# A minibinder against a Bacteroidales two-component regulator propeller

The surface covered by this binder consists mostly of β-strands, with short stretches of adjoining loop. It belongs to a two-component regulator propeller from Bacteroidales, and the target sequence may represent a single domain. All structures and binding effects described here are computed estimates, with no experiment behind them.

Target: MGEGLSQTSVMSIHQDILGRMWFGTREGITIYDGNNTIVYKPWANGENRGPMKVLYGNECDFIRSNREGDVFFRTDGALMRYDIRKQEFHIVRTNGVRTLSAYKGDIWSVVEDSLFTYDPKGDSLQFRAKTN

Starting binder, 88 residues: MRPIPIDVEEVERRASRDYPLEIGFRASLNGREVATAIFRMDRDGDLQATMRFYNVDSDRLKEEIELAIFRKFYREHVSELRELARRR

Co-folded model of the target and the binder:
């Protein structure tokens, strides 16, 4: 019985503004809307020169939406944003992301030893404080 | 394009001090149990799950079982999750 056993974790489950469910796993994200299923897997080489149709990393967690409905998540220490209108992934930060959360419609993230908020105008993180 | 006929049923539902919502599923293929899953919501409203697979040696089959469980969870509990979110 021990042979053939395996286990996986679904580390984050989130419902986006369109009512679709996002399931963050160790090897990607599944999105289900009641009819259609979309499975996103990591990009093999990780290289990206523009908007992405694939994930930057493998593990996906801390899936949250901002007030505009864009979906943010961590993947292998990177912070990604899914543009809900364009249906495109963007990399907001490539590494060092420890957490993220949604608070009053804004995305807050701890990156290394500092706290940031996401700024939609610049598609970037804005420094707020050190955490140590 | 032939769907794999995975039967998924909810087999338990619990509430505890640390997990106000806990839902268990069993997945079967041809009458044989191939997986179990537990979905848990903690006190902060964060939802996670763990799945265990039994004698499933194909990554494609694991994905199909996983998807079947996700769809069952969605169909049966999406409205409940919306209601809990509104009360926060």
């Amino acid at each position: 019985m021990g042979e053939g056993l395996s286990q996986t974790s679904v580390m984050s489950i989130h419902q986006d503004i369109l009512g679709r469910m996002w399931f963050g796993t160790r090897e990607g994200i599944t999105i289900y809307d009641g009819n259609n299923t979309i499975v996103y897997k990591p990009w093999a080489n990780g290289e990206n020169r523009g908007p992405m149709k694939v994930l930057y990393g493998n593990e996906c967690d801390f899936i949250r939406s901002n007030r505009e409905g864009d979906v943010f998540f961590r993947t292998d220490g990177a912070l990604m944003r899914y543009d809900i209108r364009k249906q495109e992934f963007h990399i907001v930060r490539t590494n060092g992301v420890r957490t993220l959360s949604a608070y009053k419609g804004d995305i807050w993230s701890v990156v290394e030893d500092s706290l940031f908020t996401y700024d939609p105008k610049g598609d970037s993180l804005q420094f707020r404080a050190k955490t140590n | 394009m032939r769907p794999i006929p995975i039967d998924v049923e909810e087999v338990e539902r619990r509430a505890s001090r640390d997990y106000p919502l806990e839902i268990g599923f069993r997945a079967s293929l041809n009458g044989r149990e191939v997986a179990t899953a537990i979905f848990r919501m903690d006190r902060d409203g964060d939802l996670q799950a763990t799945m265990r697979f039994y004698n499933v040696d194909s990554d494609r089959l694991k994905e199909e079982i996983e998807l079947a469980i996700f769809r069952k969870f969605y169909r049966e509990h999406v409205s409940e999750l919306r209601e809990l979110a509104r009360r926060r």

Initially, the binder's fourth strand pairs with the target's backbone between Ser6 and Ile13. The binder's helix lies across target Met21, Phe23, Thr30 and Tyr32. Each trial makes replacements in the parent, the best design so far.

## Trial 1: M51F and R71F

With M51F and R71F, the modelled interface deteriorates sharply. In the parent, the backbone of strand residue Met51 bonds to target Thr8, while helix residue Arg71 rests on target Tyr32 and hydrogen-bonds to Thr37. Phenylalanine cannot supply that side-chain bond, but the variant has no reliable pose, so the cause remains uncertain.

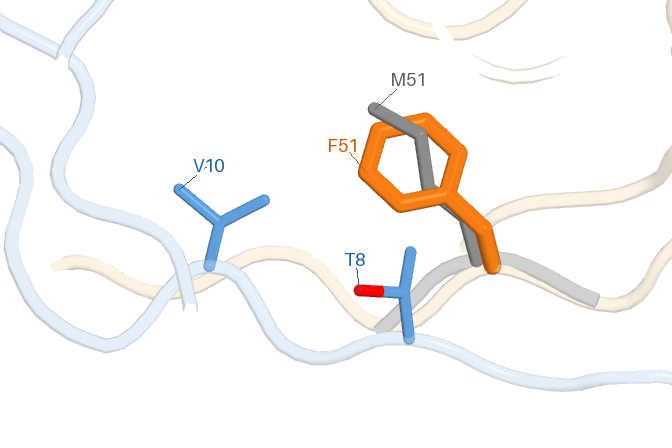
M51F near target Thr8 and Val10, with the variant laid onto the parent's pose; the old side chain is gray, the new one orange and target residues blue. Dashes in these pictures mark polar contacts in a single prediction; only those that persist from model to model count as bonds in the text.

## Trial 2: A49I, E66D and Y74F

The predicted effect of A49I, E66D and Y74F is strongly negative, and no dependable pose emerges. The parent's Ala49 sits against target Val10, and its Glu66 only grazes the target. Its Tyr74 covers target Met21 and Tyr32 through Gly34, bonding to the Asp33 backbone. Crowding at 49 and loss of the tyrosine hydroxyl are both plausible causes.

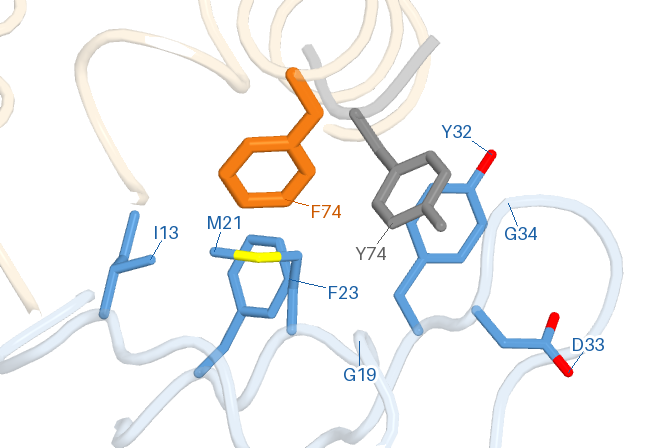
Y74F with target Met21, Tyr32, Asp33 and Gly34.

## Trial 3: A49S, N55R and R75N

The variant carrying A49S, N55R and R75N is inferior by the score. Binder Ser49 pairs with target Met11 instead of Val10, and alanine's packing is lost. In the binder's loop, Arg55 lacks the backbone bond Asn55 made to target Gly4, while Asn75 in the helix preserves a bond to target Tyr32. The losses along the strand and loop may explain the decline.

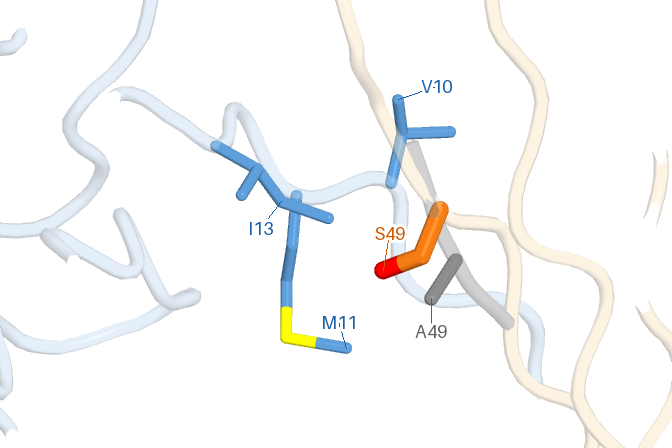
A49S beside target Val10, Met11 and Ile13.

## Trial 4: T50S and F70Y

Together, T50S and F70Y are predicted to weaken binding greatly. The parent's Thr50 touches target Gln7, and its Phe70 fits against target Val10, Phe23 and Thr30. An added hydroxyl may suit this largely nonpolar patch poorly, although the variant cannot be placed with enough confidence to tell.

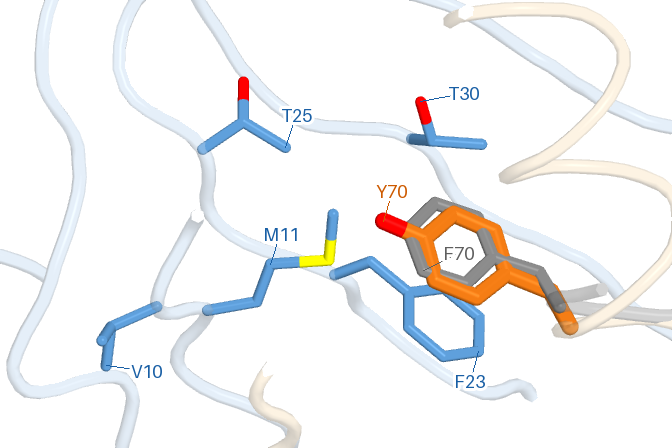
F70Y among target Val10, Phe23 and Thr30.

## Trial 5: L47M, D57E and F70M

L47M, D57E and F70M improve the modelled interface. Binder Met47 keeps leucine's backbone bond and packing with target Ile13, and loop residue Glu57 just reaches target Gly4. Binder Met70 leaves target Val10 but stays on Phe23 and Thr30, while binder Tyr74 gains a bond to the target's Gly19 backbone. Flexible methionine may let the helix settle better, though no replacement is tested alone. This variant becomes the parent.

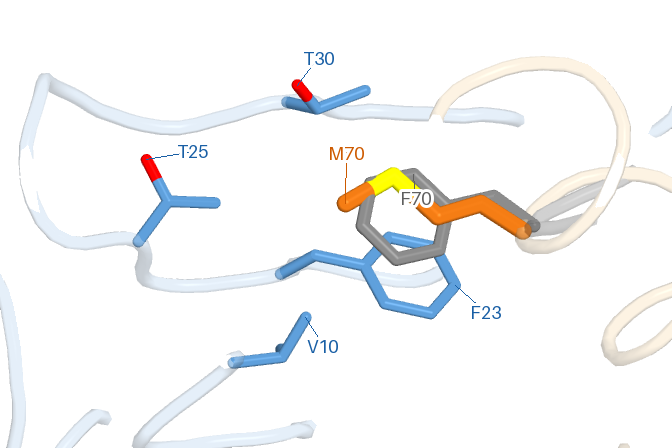
F70M with target Val10, Phe23 and Thr30.

## Trial 6: M47T and F53T

For M47T and F53T, the predicted effect is negative. Both threonines keep their backbone bonds, and Thr47 still contacts target Ile13. However, Thr53 loses the ring's packing on target Thr8, and binder Leu67 leaves target Thr30. Despite new contacts elsewhere, the shorter side chains probably cover the surface less well.

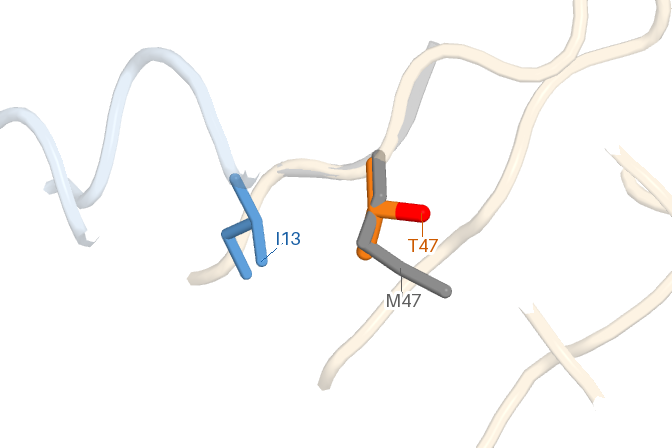
M47T next to target Ile13.

## Trial 7: N55E and E66K

N55E with E66K leaves the score essentially unchanged. Binder Glu55 retains the backbone bond to target Gly4, and position 66 only skims the target with either charge. A salt bridge from binder Glu63 to target Lys41 disappears at no evident net cost. The parent is kept.

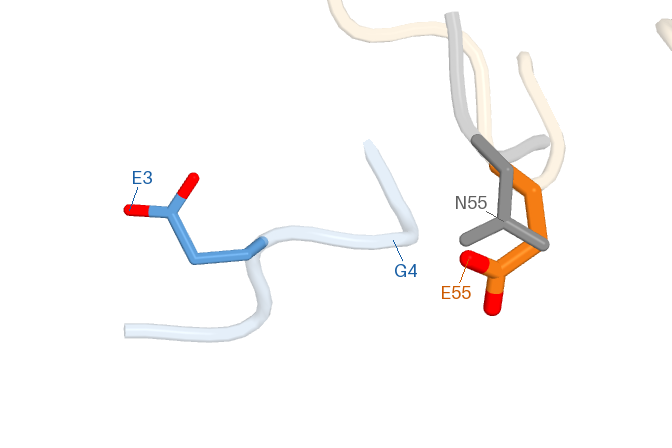
N55E near target Glu3 and Gly4.

## Trial 8: M51V and F53Y

The pair M51V and F53Y is predicted to strengthen binding. The strand pairing shifts by one residue: binder positions 49, 51 and 53 now bond to target Met11, Ser9 and Gln7, in place of Val10, Thr8 and Ser6. Tyr53 also hydrogen-bonds to target Ser9, and Ala49 takes over packing on target Met11 from binder Gln48. Valine's preference for strands and the new hydroxyl may both help. The pair is carried forward, although binder Asp59 now lies near the like charge of target Glu27.

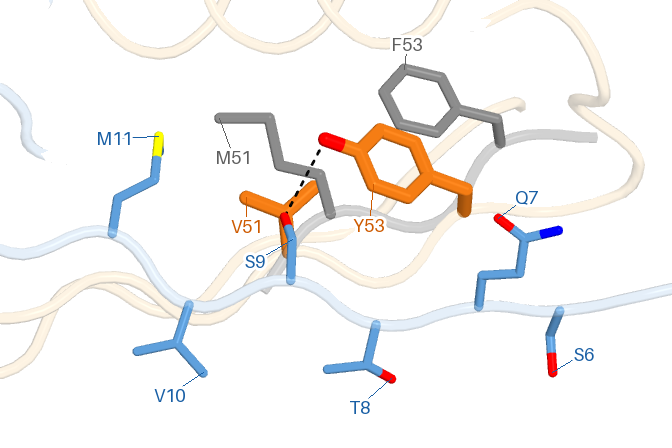
F53Y and M51V along target Ser6 through Met11.

## Trial 9: A49Y and R82Q

A large deterioration of the modelled interface follows A49Y and R82Q, leaving no trustworthy pose. The parent's Ala49 lies against target Met11, and its Arg82 contacts target Gln15 and the Gly19 backbone. A ring at 49 may obstruct strand pairing, while the shorter glutamine may fall short of arginine's partners.

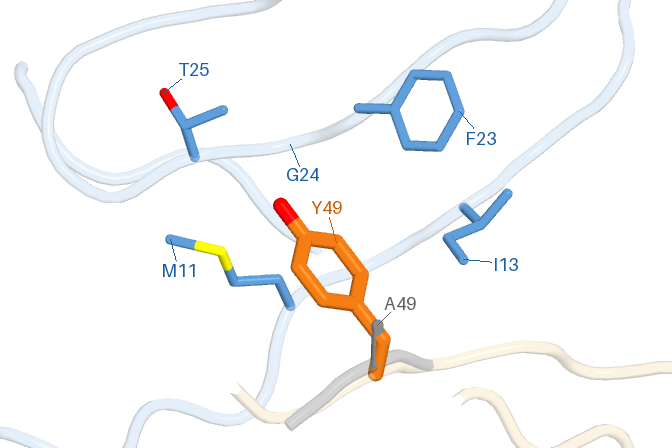
A49Y with target Met11, Ile13 and Phe23.

## Trial 10: A49L and V78L

A49L combined with V78L is far inferior by the score, again without a credible pose. In the parent these positions touch target Met11 and Met21, respectively. Three different bulky side chains at 49 have now accompanied the same result, suggesting little room there, although each came with other replacements.

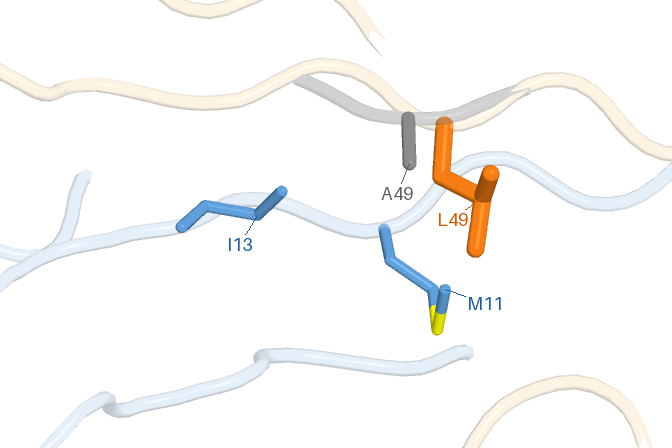
A49L near target Met11 and Ile13, with the variant laid onto the parent's pose.

## Trial 11: F39N and R75K

F39N and R75K have a strongly negative predicted effect. Phe39, on the binder's third strand, packs against target Ile13, which the small, polar Asn39 hardly reaches. Binder Ala49 and Met70 also lose their packing on target Met11. Position 75 is marginal before and after, so loss of the hydrophobic ring is the likelier cause.

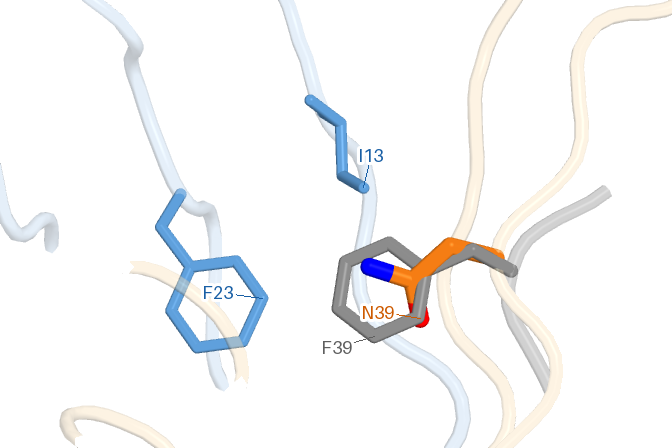
F39N near target Ile13 and Phe23.

## Trial 12: Y53F and R75E

Binding is predicted to weaken with Y53F and R75E. Binder Phe53 keeps the backbone bond to target Gln7 but has no hydroxyl to offer Ser9. Position 75 still only brushes target Tyr32. This supports a role for the tyrosine hydroxyl, without excluding an effect of the charge reversal.

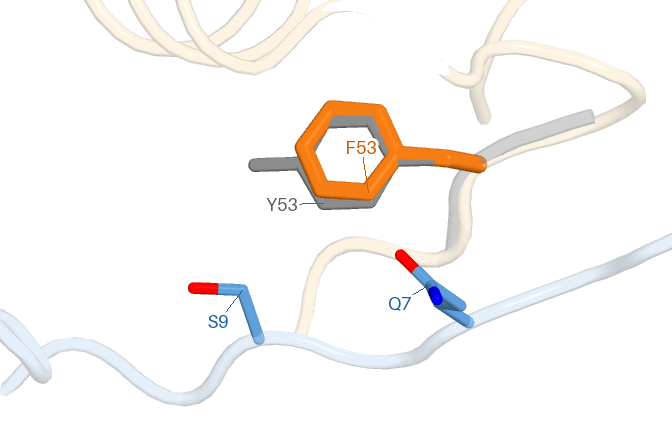
Y53F beside target Gln7 and Ser9.

## Trial 13: D59K and R71K

With D59K and R71K, the design is superior by the score. On the binder's helix, Lys59 turns a repulsion with target Glu27 into a salt bridge. Lys71 stays against target Tyr32 but gives up arginine's bond to Thr37. The better charge match probably accounts for the gain, and both lysines enter the parent.

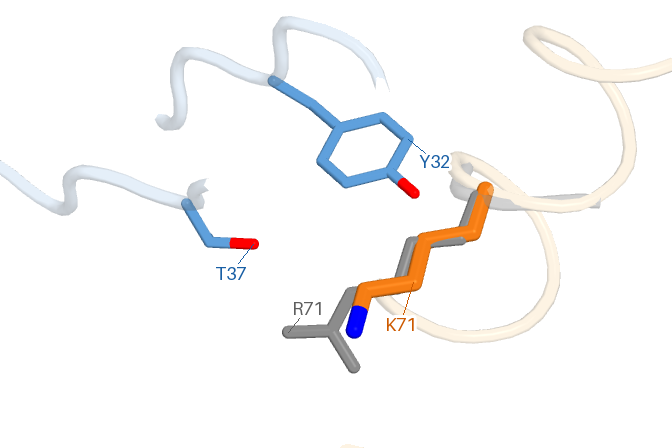
R71K with target Tyr32 and Thr37.

## Trial 14: M70I and R82L

The modelled interface deteriorates markedly under M70I and R82L. Binder Ile70 keeps target Met11 and Phe23 but exchanges Thr30 for Tyr32, and Leu82 still rests on target Gln15. Farther away, binder Tyr53 loses its bond to target Ser9. Branched isoleucine may seat the helix differently, but these modest changes do not fully explain so large a decline.

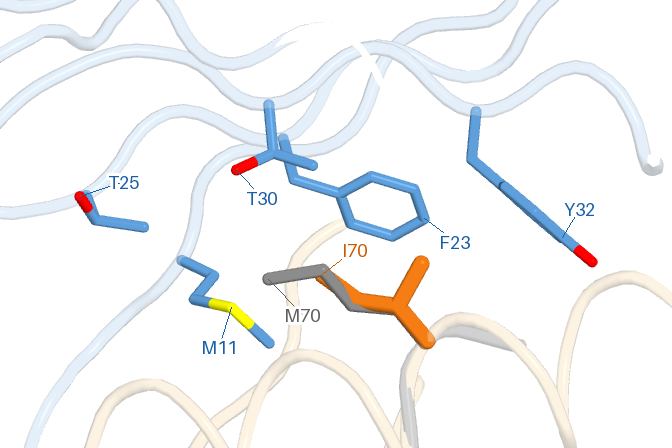
M70I among target Met11, Phe23, Thr30 and Tyr32.

## Trial 15: M70G and Y74R

M70G and Y74R are predicted to weaken binding substantially. Binder Gly70 abandons target Met11 and Thr30 and scarcely meets Phe23. Binder Arg74 still lies on target Met21 and Tyr32 and bonds to the Gly19 backbone, but loses Asp33 and Gly34. Either loss could matter, and glycine may also destabilize the helix.

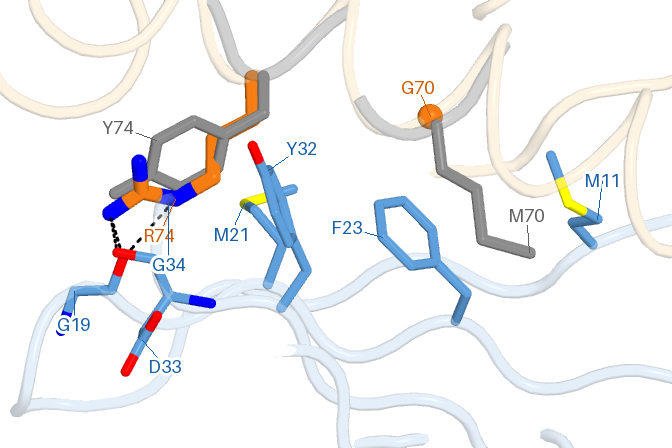
Y74R and M70G with target Met11, Met21, Phe23, Tyr32 and Asp33.

## Trial 16: Q48W and F73I

The predicted effect of Q48W and F73I is positive. Binder Trp48, like the glutamine before it, makes only glancing contact around target Ser12. In the helix, Ile73 packs against target Ile13 and Phe23, whereas the parent's Phe73 merely grazed Met21. Binder Met47 also gains target His14, although Ala49 and Glu66 lose their packing on target Met11. The hydrophobic fit at 73 is the more evident explanation, and both replacements are adopted.

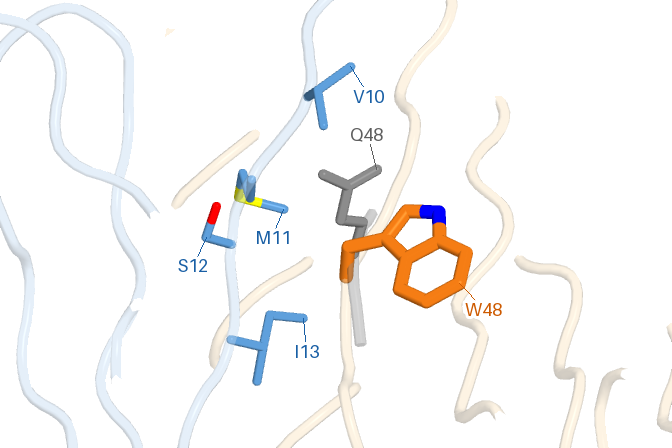
Q48W beside target Met11, Ser12 and Ile13.

## Trial 17: E57F and L81F

E57F and L81F have a roughly neutral predicted effect. Binder position 57 remains at the fringe of target Leu5 and Gln7, and position 81 at the fringe of target Gln15. Neither ring finds substantial packing, and the parent stands.

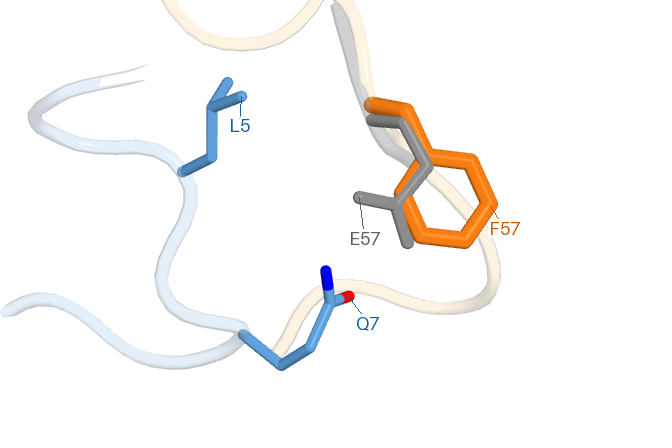
E57F near target Leu5 and Gln7.

## The final design

The best design comes from trial 16 and is far superior to the start by the score, with a confidently modelled interface. It carries L47M, Q48W, M51V, F53Y, D57E, D59K, F70M, R71K and F73I.

Final binder: MRPIPIDVEEVERRASRDYPLEIGFRASLNGREVATAIFRMDRDGDMWATVRYYNVESKRLKEEIELAIMKKIYREHVSELRELARRR

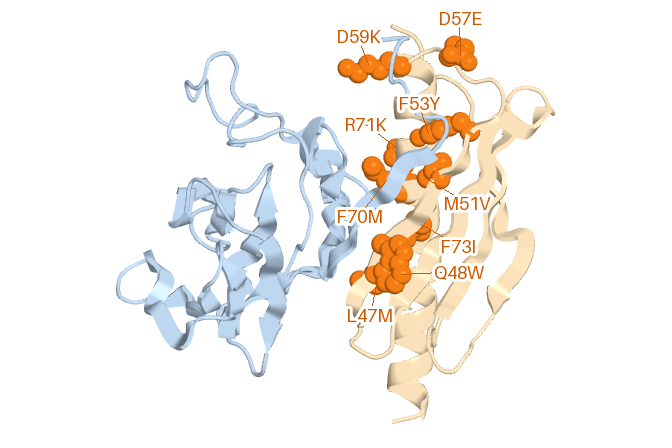
The final complex, with the target pale blue, the binder pale orange and side chains that differ from the start as orange spheres.

## What this target wants from a binder

The predictions favor a strand whose positions 47, 49, 51 and 53 pair with the backbone of target Ile13, Met11, Ser9 and Gln7. Methionine suits 47, alanine 49 and valine 51, while tyrosine at 53 adds a hydroxyl for target Ser9.

They also favor hydrophobic cover from binder Phe39, Met70 and Ile73 over target Met11, Ile13 and Phe23, with binder Tyr74 spanning target Met21 and Tyr32 and bonding to the Asp33 backbone. Binder Lys71 lies along target Tyr32, and binder Asp46 and Lys59 offer opposite charges to target Arg64 and Glu27.

The features to avoid, inferred from combined replacements, are bulk at binder position 49, a small polar residue at 39, tyrosine, isoleucine or glycine at 70, loss of tyrosine at 53 or 74, and negative charge at 59. Aromatic rings at the peripheral positions 57 and 81 bring no predicted benefit.